The target is a DUF4326 domain-containing protein from Rhodobacterales, and the sequence used here may represent only one domain of it.

Target sequence: MSPKRIQMTRQKPWRHEHPDAVIVARPSKWGNPFKIGAARCSRRGGTYLEERVKDAETAVRFFRDMLSYQKRPYPSQEEIAAELRGRDLACWCPLDQPCHADVLLELANRDA

The binder is a nanobody (VHH) of 121 residues, numbered sequentially and not by an antibody scheme.

Starting design: QVQLVESGGGLVQAGDSLRLSCAASGLTDSIFWMGWFRQAPGREREFVASIFLGSGNTYGTDSVKGRFAISRDNAKNTMYLQMNSLKPEDTAVYYCAALGLSPGLEITDYWGQGTQVTVSS

Backbone model:
């Protein structure tokens, strides 16, 4: 069975079906720092990127771009592989929308 | 702990070109993004263009698309904004900015002091 993304919801006890899934939503260290948000004129920490992150596709694209920088304070490729390989990943994102969990699945389970 | 210094601003005529530079120094290890903003008198500061330092992917606001190009040198700590076909509407103070990722998944911004670009008609 291939590892997959799991949608968390408050209305359904998703953990019953996926007890071993790893939560990758904020505030976990596996979260996506690029939040989808309404346009704001705030200038505090990351706000300019939030104003540009208009949808899930953009949030995931920015997440992937950030991960290409080796000196980021986000878990390393070695940590991603060691902790996430073979595991289902749980996030709030609807399954029909892009999610950074899909990037983590790709990176954790690639051959090499 | 991160310092950004802009240069290259000036007074030019409509249709001219200018190249802005932004040199980053200090503890730059966590910086993953650099960009340009501008602020005209009486207006809010607005995003112009940006570059992700790892991928090299660039993004630009619609009003400058095709006229401005953002780039970075091989040293990775200096960013450029090539501004072509300048219009009086491009008159503003141009600010360099950089974003770093802090512990706890917080994004921290750093700002330069700005360089004036004035385009006369």
């Amino acid at each position: 069975m291939s590892p997959k993304r799991i949608q968390m919801t408050r209305q359904k006890p998703w953990r019953h079906e996926h007890p071993d899934a790893v939560i990758v939503a904020r505030p976990s260290k596996w979260g996506n720092p690029f939040k989808i948000g309404a346009a704001r004129c705030s200038r505090r920490g990351g706000t300019y990127l939030e104003e540009r992150v208009k949808d899930a596709e953009t949030a995931v694209r920015f997440f992937r771009d950030m991960l290409s920088y080796q000196k980021r304070p986000y878990p390393s490729q070695e940590e991603i592989a060691a902790e996430l390989r073979g595991r289902d990943l749980a996030c709030w994102c609807p399954l029909d929308q892009p999610c950074h969990a899909d990037v983590l699945l790709e990176l954790a389970n690639r051959d090499a | 702990q991160v310092q950004l210094v802009e240069s290259g601003g000036g007074l030019v005529q409509a249709g001219d070109s200018l190249r802005l530079s932004c040199a980053a120094s200090g503890l730059t290890d966590s910086i993953f993004w650099m960009g340009w903003f501008r602020q005209a008198p009486g207006r809010e500061r607005e995003f112009v263009a940006s570059i992700f330092l790892g991928s090299g992917n660039t993004y630009g606001t619609d009003s400058v698309k095709g006229r401005f190009a953002i780039s970075r040198d091989n040293a990775k700590n200096t960013m450029y904004l090539q501004m072509n076909s300048l219009k009086p509407e491009d008159t503003a103070v141009y600010y360099c900015a950089a974003l770093g990722l802090s512990p706890g998944l917080e994004i921290t911004d750093y700002w330069g002091q700005g360089t004036q670009v004035t385009v006369s008609s």

Nothing here rests on measurement: all structures and effects on binding are predictions.

The site on the target combines a helix bearing F62, D65 and M66, a strand bearing Y48 and L49, and loops that supply P33, F34, R43, E50, E51, Y69, P73 and Y74. In the starting model, the binder's CDR2 meets the helix, CDR1 and CDR3 cover hydrophobic loop residues, and framework aromatics lie against the target's Y48. Each candidate is made from the working design, the best so far, and compared with it. Mutations always refer to the binder.

With T108E+D109W in place, predicted binding is much weaker than for the starting design. Both positions lie in CDR3, where T108 has no stable contact and D109 only grazes the target's R43 and G45. The candidate cannot be placed reliably on the target, and such sparse original contacts do not explain why.

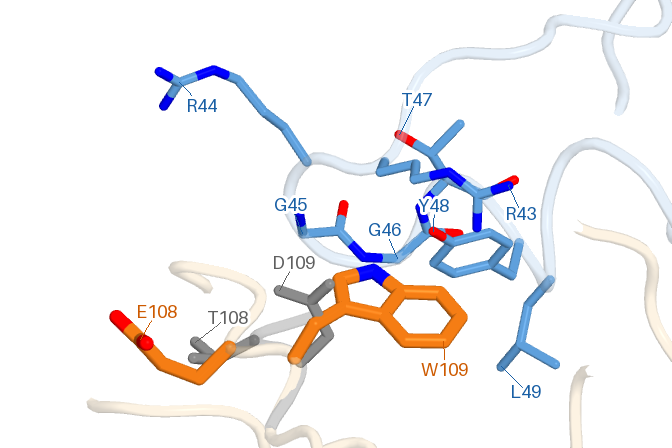
T108E+D109W overlaid on the earlier pose near target R43, G45 and Y48, with old side chains in gray, new ones in orange and target residues in blue. Here and below, any dashes link polar atoms that lie close in one sampled model; the text follows the consensus of the predictions, so the two can differ.

Applied to the working design, L53G+I107K strongly disfavors binding in the model. L53 in CDR2 rests on the target's Y69, and I107 in CDR3 on its P33 and F34. Glycine removes one hydrophobic side chain and lysine brings charge to the other patch. Either could explain why no dependable binding mode emerges.

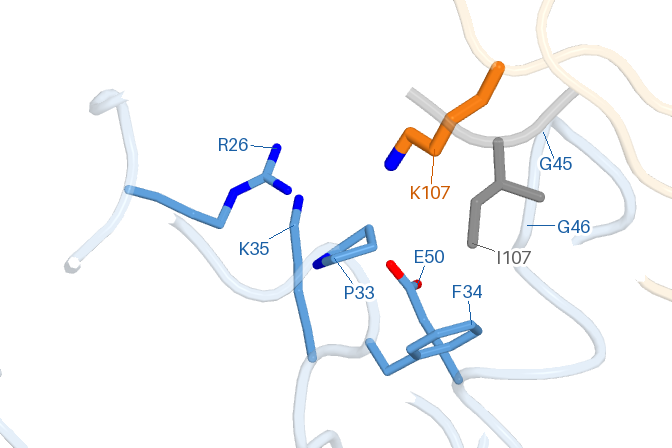
I107K overlaid on the earlier pose near target P33 and F34.

Versus the working design, the L99W variant is probably a far weaker binder. L99 in CDR3 lies against the target's L49, whereas the tryptophan variant finds no convincing position on the target. The large indole ring may not fit a space that accommodates leucine.

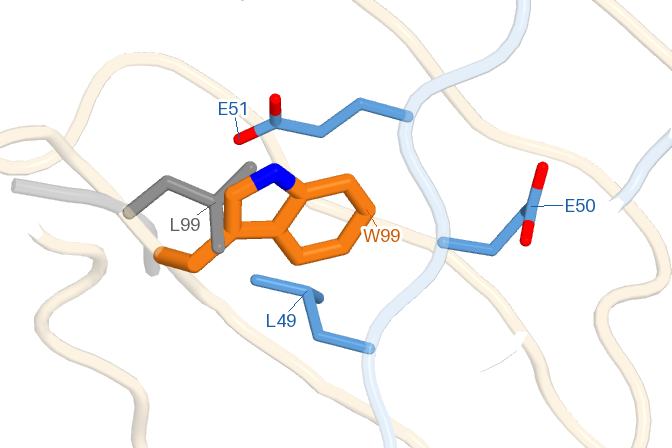
L99W with target L49, E50 and E51.

With F32Y+L53P, the predicted hold on the target loosens sharply, and the arrangement of the complex becomes uncertain. F32 in CDR1 contacts the target's F34 and M66, a nonpolar setting that may not suit an added hydroxyl. Proline replaces the leucine facing target Y69 and could also distort CDR2. The two effects cannot be separated.

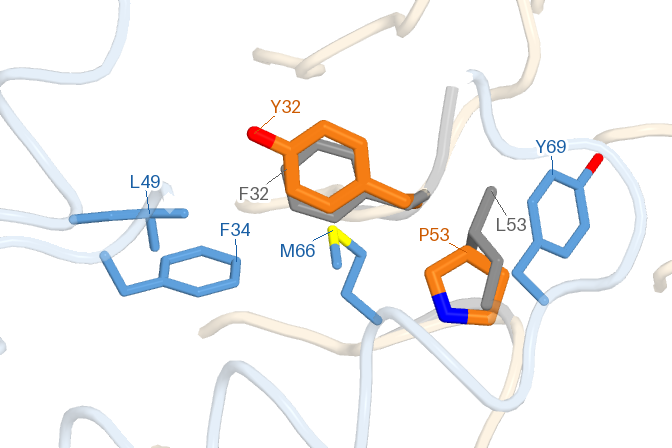
F32Y+L53P overlaid on the earlier pose near target F34, M66 and Y69.

The next candidate, W33R+T108E, is predicted to bind more strongly and becomes the working design. In CDR1, W33 lies against the target's L49, while R33 forms salt bridges with its E50 and E51. E108 only brushes target R43. The binder also shifts: framework R45 and F47 gain backbone hydrogen bonds with target L49, and D29 reaches target K71. In exchange, binder F47, L99 and I107 lose contact with target R52, L49 and P33, respectively. Pairing arginine with two carboxylates is a plausible source of the gain, although neither mutation is isolated here.

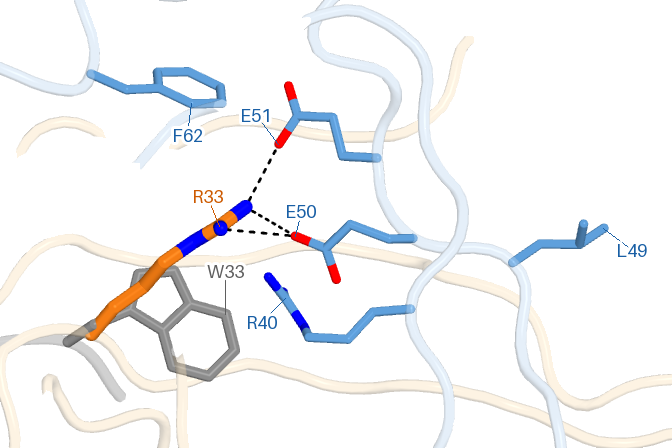
W33R with target L49, E50 and E51.

Swapping in F52P+Y59Q is expected to leave a much weaker binder. In CDR2, F52 covers the target's F34, F62 and D65, while Y59 lies against R61 and F62 and hydrogen-bonds to D65. Two aromatic rings leave the helix face together, which may be why the model no longer settles on a complex.

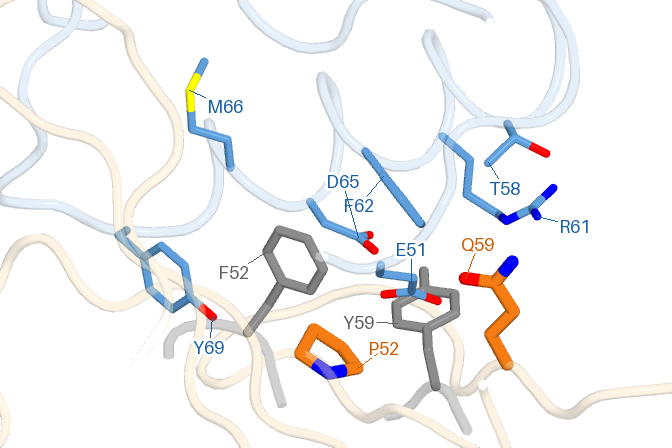
F52P+Y59Q with target R61, F62 and D65.

With Y59K alone in place, computed binding is again far weaker, and no trustworthy placement is found. Lysine gives up the tyrosine's contacts with the target's helix. Although acidic residues are nearby, its long, positively charged side chain may sit poorly beside target R61 and F62.

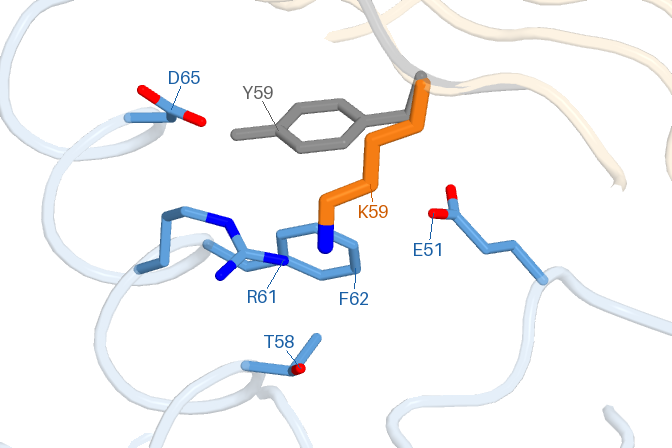
Y59K overlaid on the earlier pose near target R61, F62 and D65.

Applied to the working design, S30D+D109W favors predicted binding, and both mutations are carried forward. Position 30 in CDR1 touches the target's P73 as either serine or aspartate. At 109, an aspartate resting on target S42 gives way to a tryptophan that lies against Y48 and E50 and hydrogen-bonds to E50. This broader contact plausibly outweighs the packing lost between binder R45 and target Y48, and between binder S55 and target D65. E108 and W109, unfavorable together in the first candidate, are now accommodated, perhaps because R33 and the shifted pose have changed their surroundings.

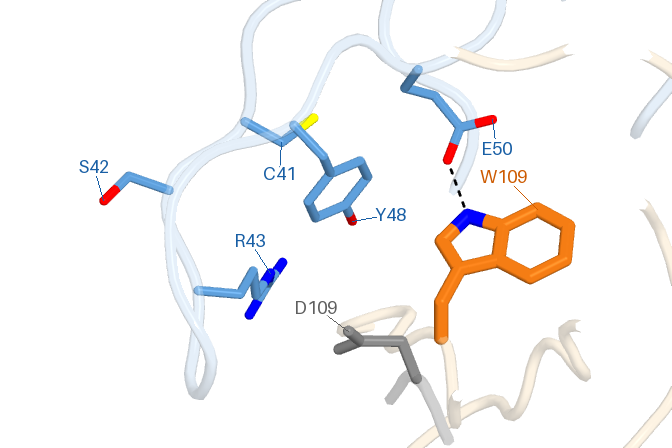
D109W with target S42, Y48 and E50.

Versus the working design, the D30N variant is probably an equally good binder, and D30 is retained. Asparagine only skims the target's R72 and P73, where aspartate rests on P73. The negative charge at 30 thus seems to matter little, which points tentatively to W109 as the source of the preceding gain.

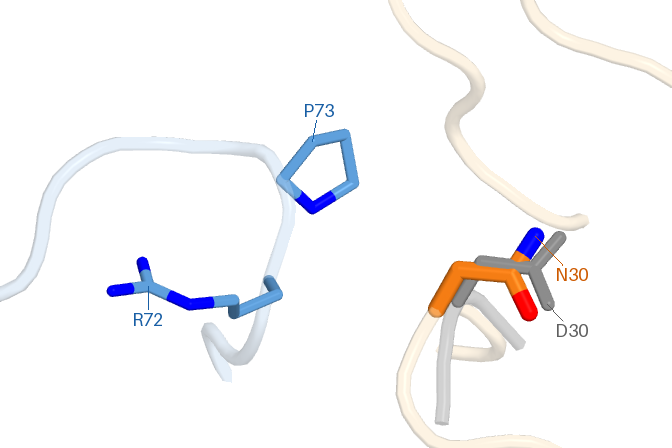
D30N with target R72 and P73.

With S55H+Y59R, the modelled hold loosens greatly, leaving no well-defined complex. S55 in CDR2 hydrogen-bonds to the target's D65 and, through a backbone contact, to S68, and histidine may be too bulky for that position. Arginine at 59, like lysine, would put a long cation near target R61. Either mutation could be responsible.

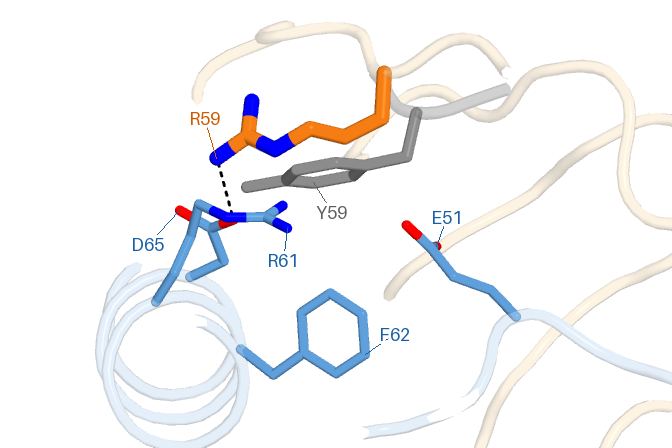
Y59R with target E51, R61, F62 and D65.

The F32D+L101W candidate is computed to bind far more weakly than the working design, and its position on the target is unresolved. Aspartate puts a charge where F32 meets the target's F34 and M66. In CDR3, L101 nestles against target P33, P73 and Y74, where tryptophan may be too large.

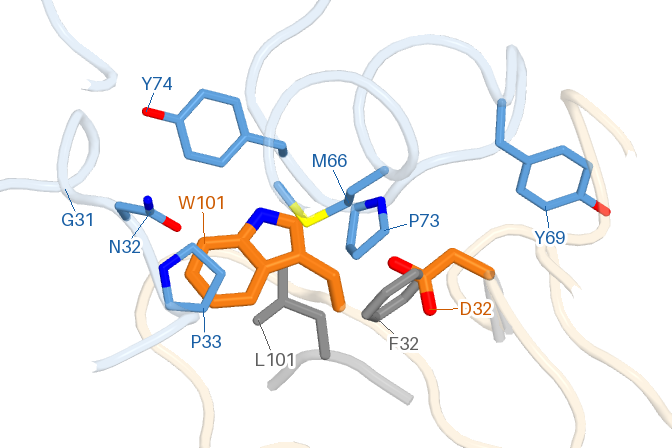
F32D+L101W overlaid on the earlier pose near target P33, M66, P73 and Y74.

Swapping in L53W+L105G should, by prediction, leave a much weaker binder. L53 contacts the target's Y69, and L105 in CDR3 contacts its R26, G31 and Y74. The model offers no reliable docking for the pair, possibly because tryptophan crowds the first site, or because glycine empties the second and makes the loop more flexible.

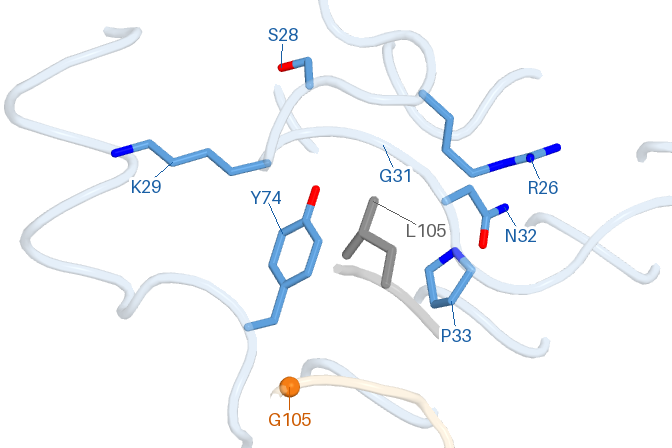
L105G overlaid on the earlier pose near target R26, G31 and Y74.

With F52L+Y59L in place, predicted binding is far weaker and the binding mode is uncertain. Both positions remain hydrophobic, but leucine cannot reproduce the flat surface of F52 against the target's F34 and F62, or the hydrogen bond from Y59 to its D65. Hydrophobicity alone appears insufficient for this pair.

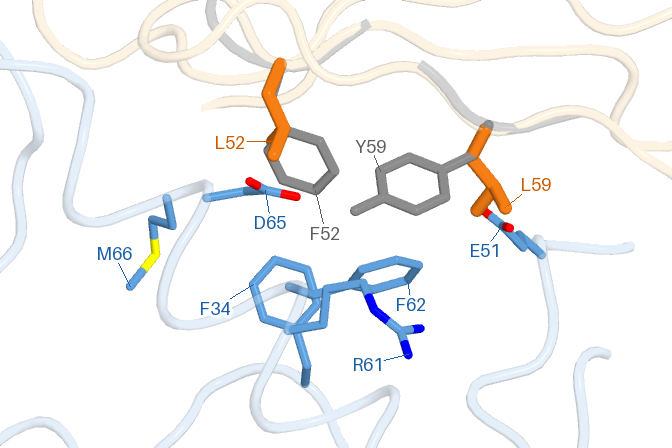
F52L+Y59L overlaid on the earlier pose near target F34, F62 and D65.

Applied to the working design, F32W+I107E strongly disfavors computed binding. W32 keeps the contacts with the target's F34 and M66 and extends to Y69 and P73, while binder I31 gains a backbone hydrogen bond to Y69 and Y59 gains packing against D65. However, E107 merely grazes target R43, whereas I107 covers F34 and makes a backbone hydrogen bond with R43. Binder L101 also loses target P33 and Y74, and L105 loses G31. The additions elsewhere apparently cannot compensate for a less well seated CDR3, though either mutation might unsettle that loop.

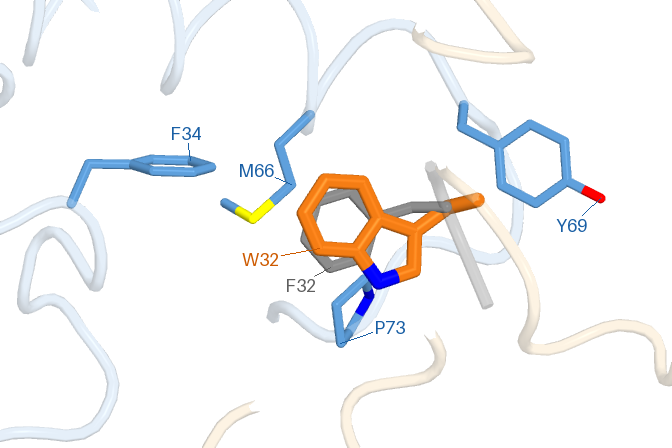
F32W with target F34, M66, Y69 and P73.

Versus the working design, the G54L+L101M variant is probably a far weaker binder, with no credible placement. G54 in CDR2 lightly touches the target's S68 and Y69, and leucine could clash there or strain the turn. Methionine is a mild replacement for L101, but may fit target P33, P73 and Y74 less closely. Neither is tested alone.

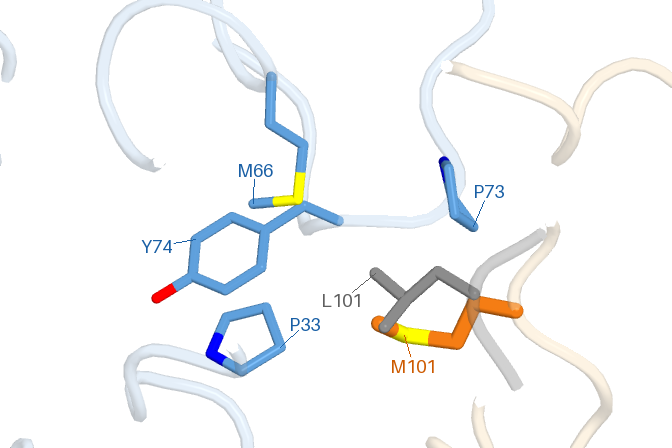
L101M overlaid on the earlier pose near target P33, P73 and Y74.

With R33W+G100A, the predicted hold loosens markedly and the complex is no longer well defined. Restoring tryptophan removes the salt bridges from R33 to the target's E50 and E51. G100 in CDR3 has no persistent contact, although alanine could restrict the loop's shape. Because the starting design accommodates W33, any penalty from it probably depends on the other mutations present.

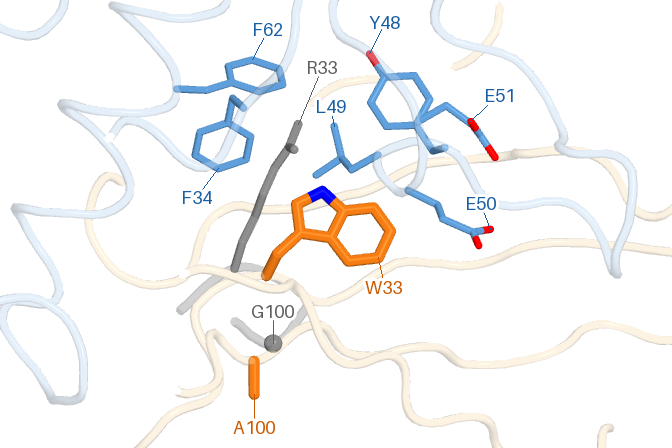
R33W+G100A with target L49, E50 and E51.

The Y59T candidate is predicted to bind more strongly and becomes the working design. Threonine gives up the tyrosine's contacts with the target's R61 and D65, but keeps F62, and both touches and hydrogen-bonds to E51. Binder R33 loses its salt bridge to target E50 while retaining the one to E51. An aromatic ring is therefore not required at 59. A short side chain combining a hydroxyl and a methyl group seems to suit this spot in a way that lysine does not.

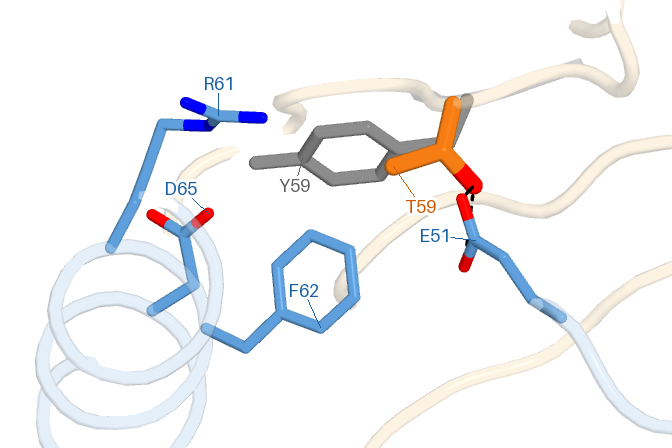
Y59T with target E51, R61, F62 and D65.

Swapping in S102T+W109R is expected to leave about as good a binder, so the working design stands. Position 102 in CDR3 hardly reaches the target's P73 with either side chain. Like tryptophan, R109 lies against target Y48 and E50, and it hydrogen-bonds to Y48 and forms a salt bridge with E50. Binder F37, L101 and E106 gain contacts with target E50, M66 and K35, respectively, while L105 loses R26. Both residues at 109 offer a flat group and a hydrogen-bond donor, which may explain their similar performance.

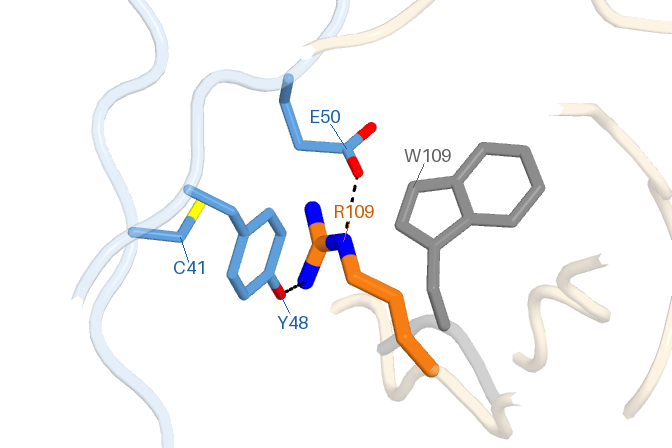
W109R with target C41, Y48 and E50.

With R33L in place, predicted binding is much weaker than for the working design, and the binder cannot be positioned with confidence. Leucine cannot form the salt bridge with the target's E51. As a single mutation, it supports the inference that this interface has come to depend on arginine at 33.

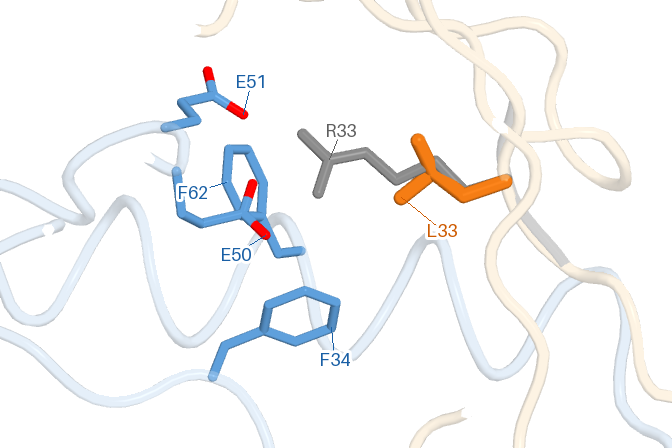
R33L overlaid on the earlier pose near target E50 and E51.

The best design overall carries S30D+W33R+Y59T+T108E+D109W. It is predicted to bind far more strongly than the starting design, and its interface is modelled with confidence.

Final design: QVQLVESGGGLVQAGDSLRLSCAASGLTDDIFRMGWFRQAPGREREFVASIFLGSGNTTGTDSVKGRFAISRDNAKNTMYLQMNSLKPEDTAVYYCAALGLSPGLEIEWYWGQGTQVTVSS

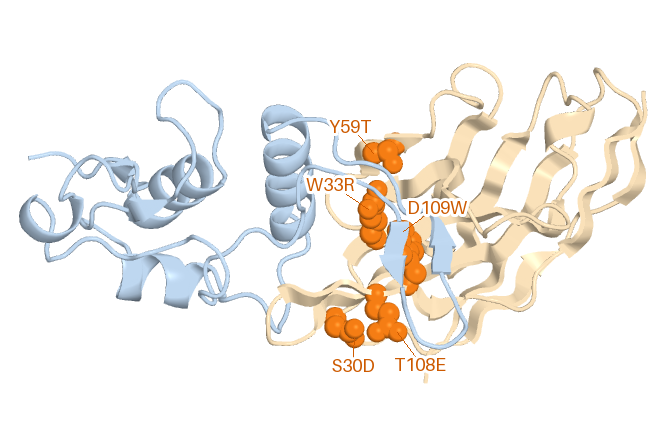
The whole final complex, with the target in pale blue, the binder in pale orange and side chains that differ from the start as orange spheres.

Against this target, the predictions favor a binder that answers the acidic E50 and E51 with hydrogen-bond donors: arginine at 33 and threonine at 59 for E51, and tryptophan or perhaps arginine at 109 for E50 and the adjacent Y48. Acidic binder residues meet the surrounding basic ones, with D29, E44 and E108 pairing with target K71, R40 and R44, respectively. The binder's framework adds backbone hydrogen bonds to target L49, and its small polar S55 and N57 engage target D65.

The nonpolar surface appears to call for closely fitted side chains: phenylalanine at 32 for target F34 and M66, phenylalanine at 52 for F62, leucine at 53 for Y69, and leucines at 101 and 105 with isoleucine at 107 for the patch around P33, F34, P73 and Y74. Every candidate altering these positions fares much worse, although each carries two mutations, so the individual requirements remain uncertain. Positions 30 and 102 seem to tolerate conservative changes. The predictions argue against leucine at 33, lysine at 59, tryptophan at 99 in the starting context and, more tentatively, adding charge or bulk to the hydrophobic contacts or trimming them to glycine.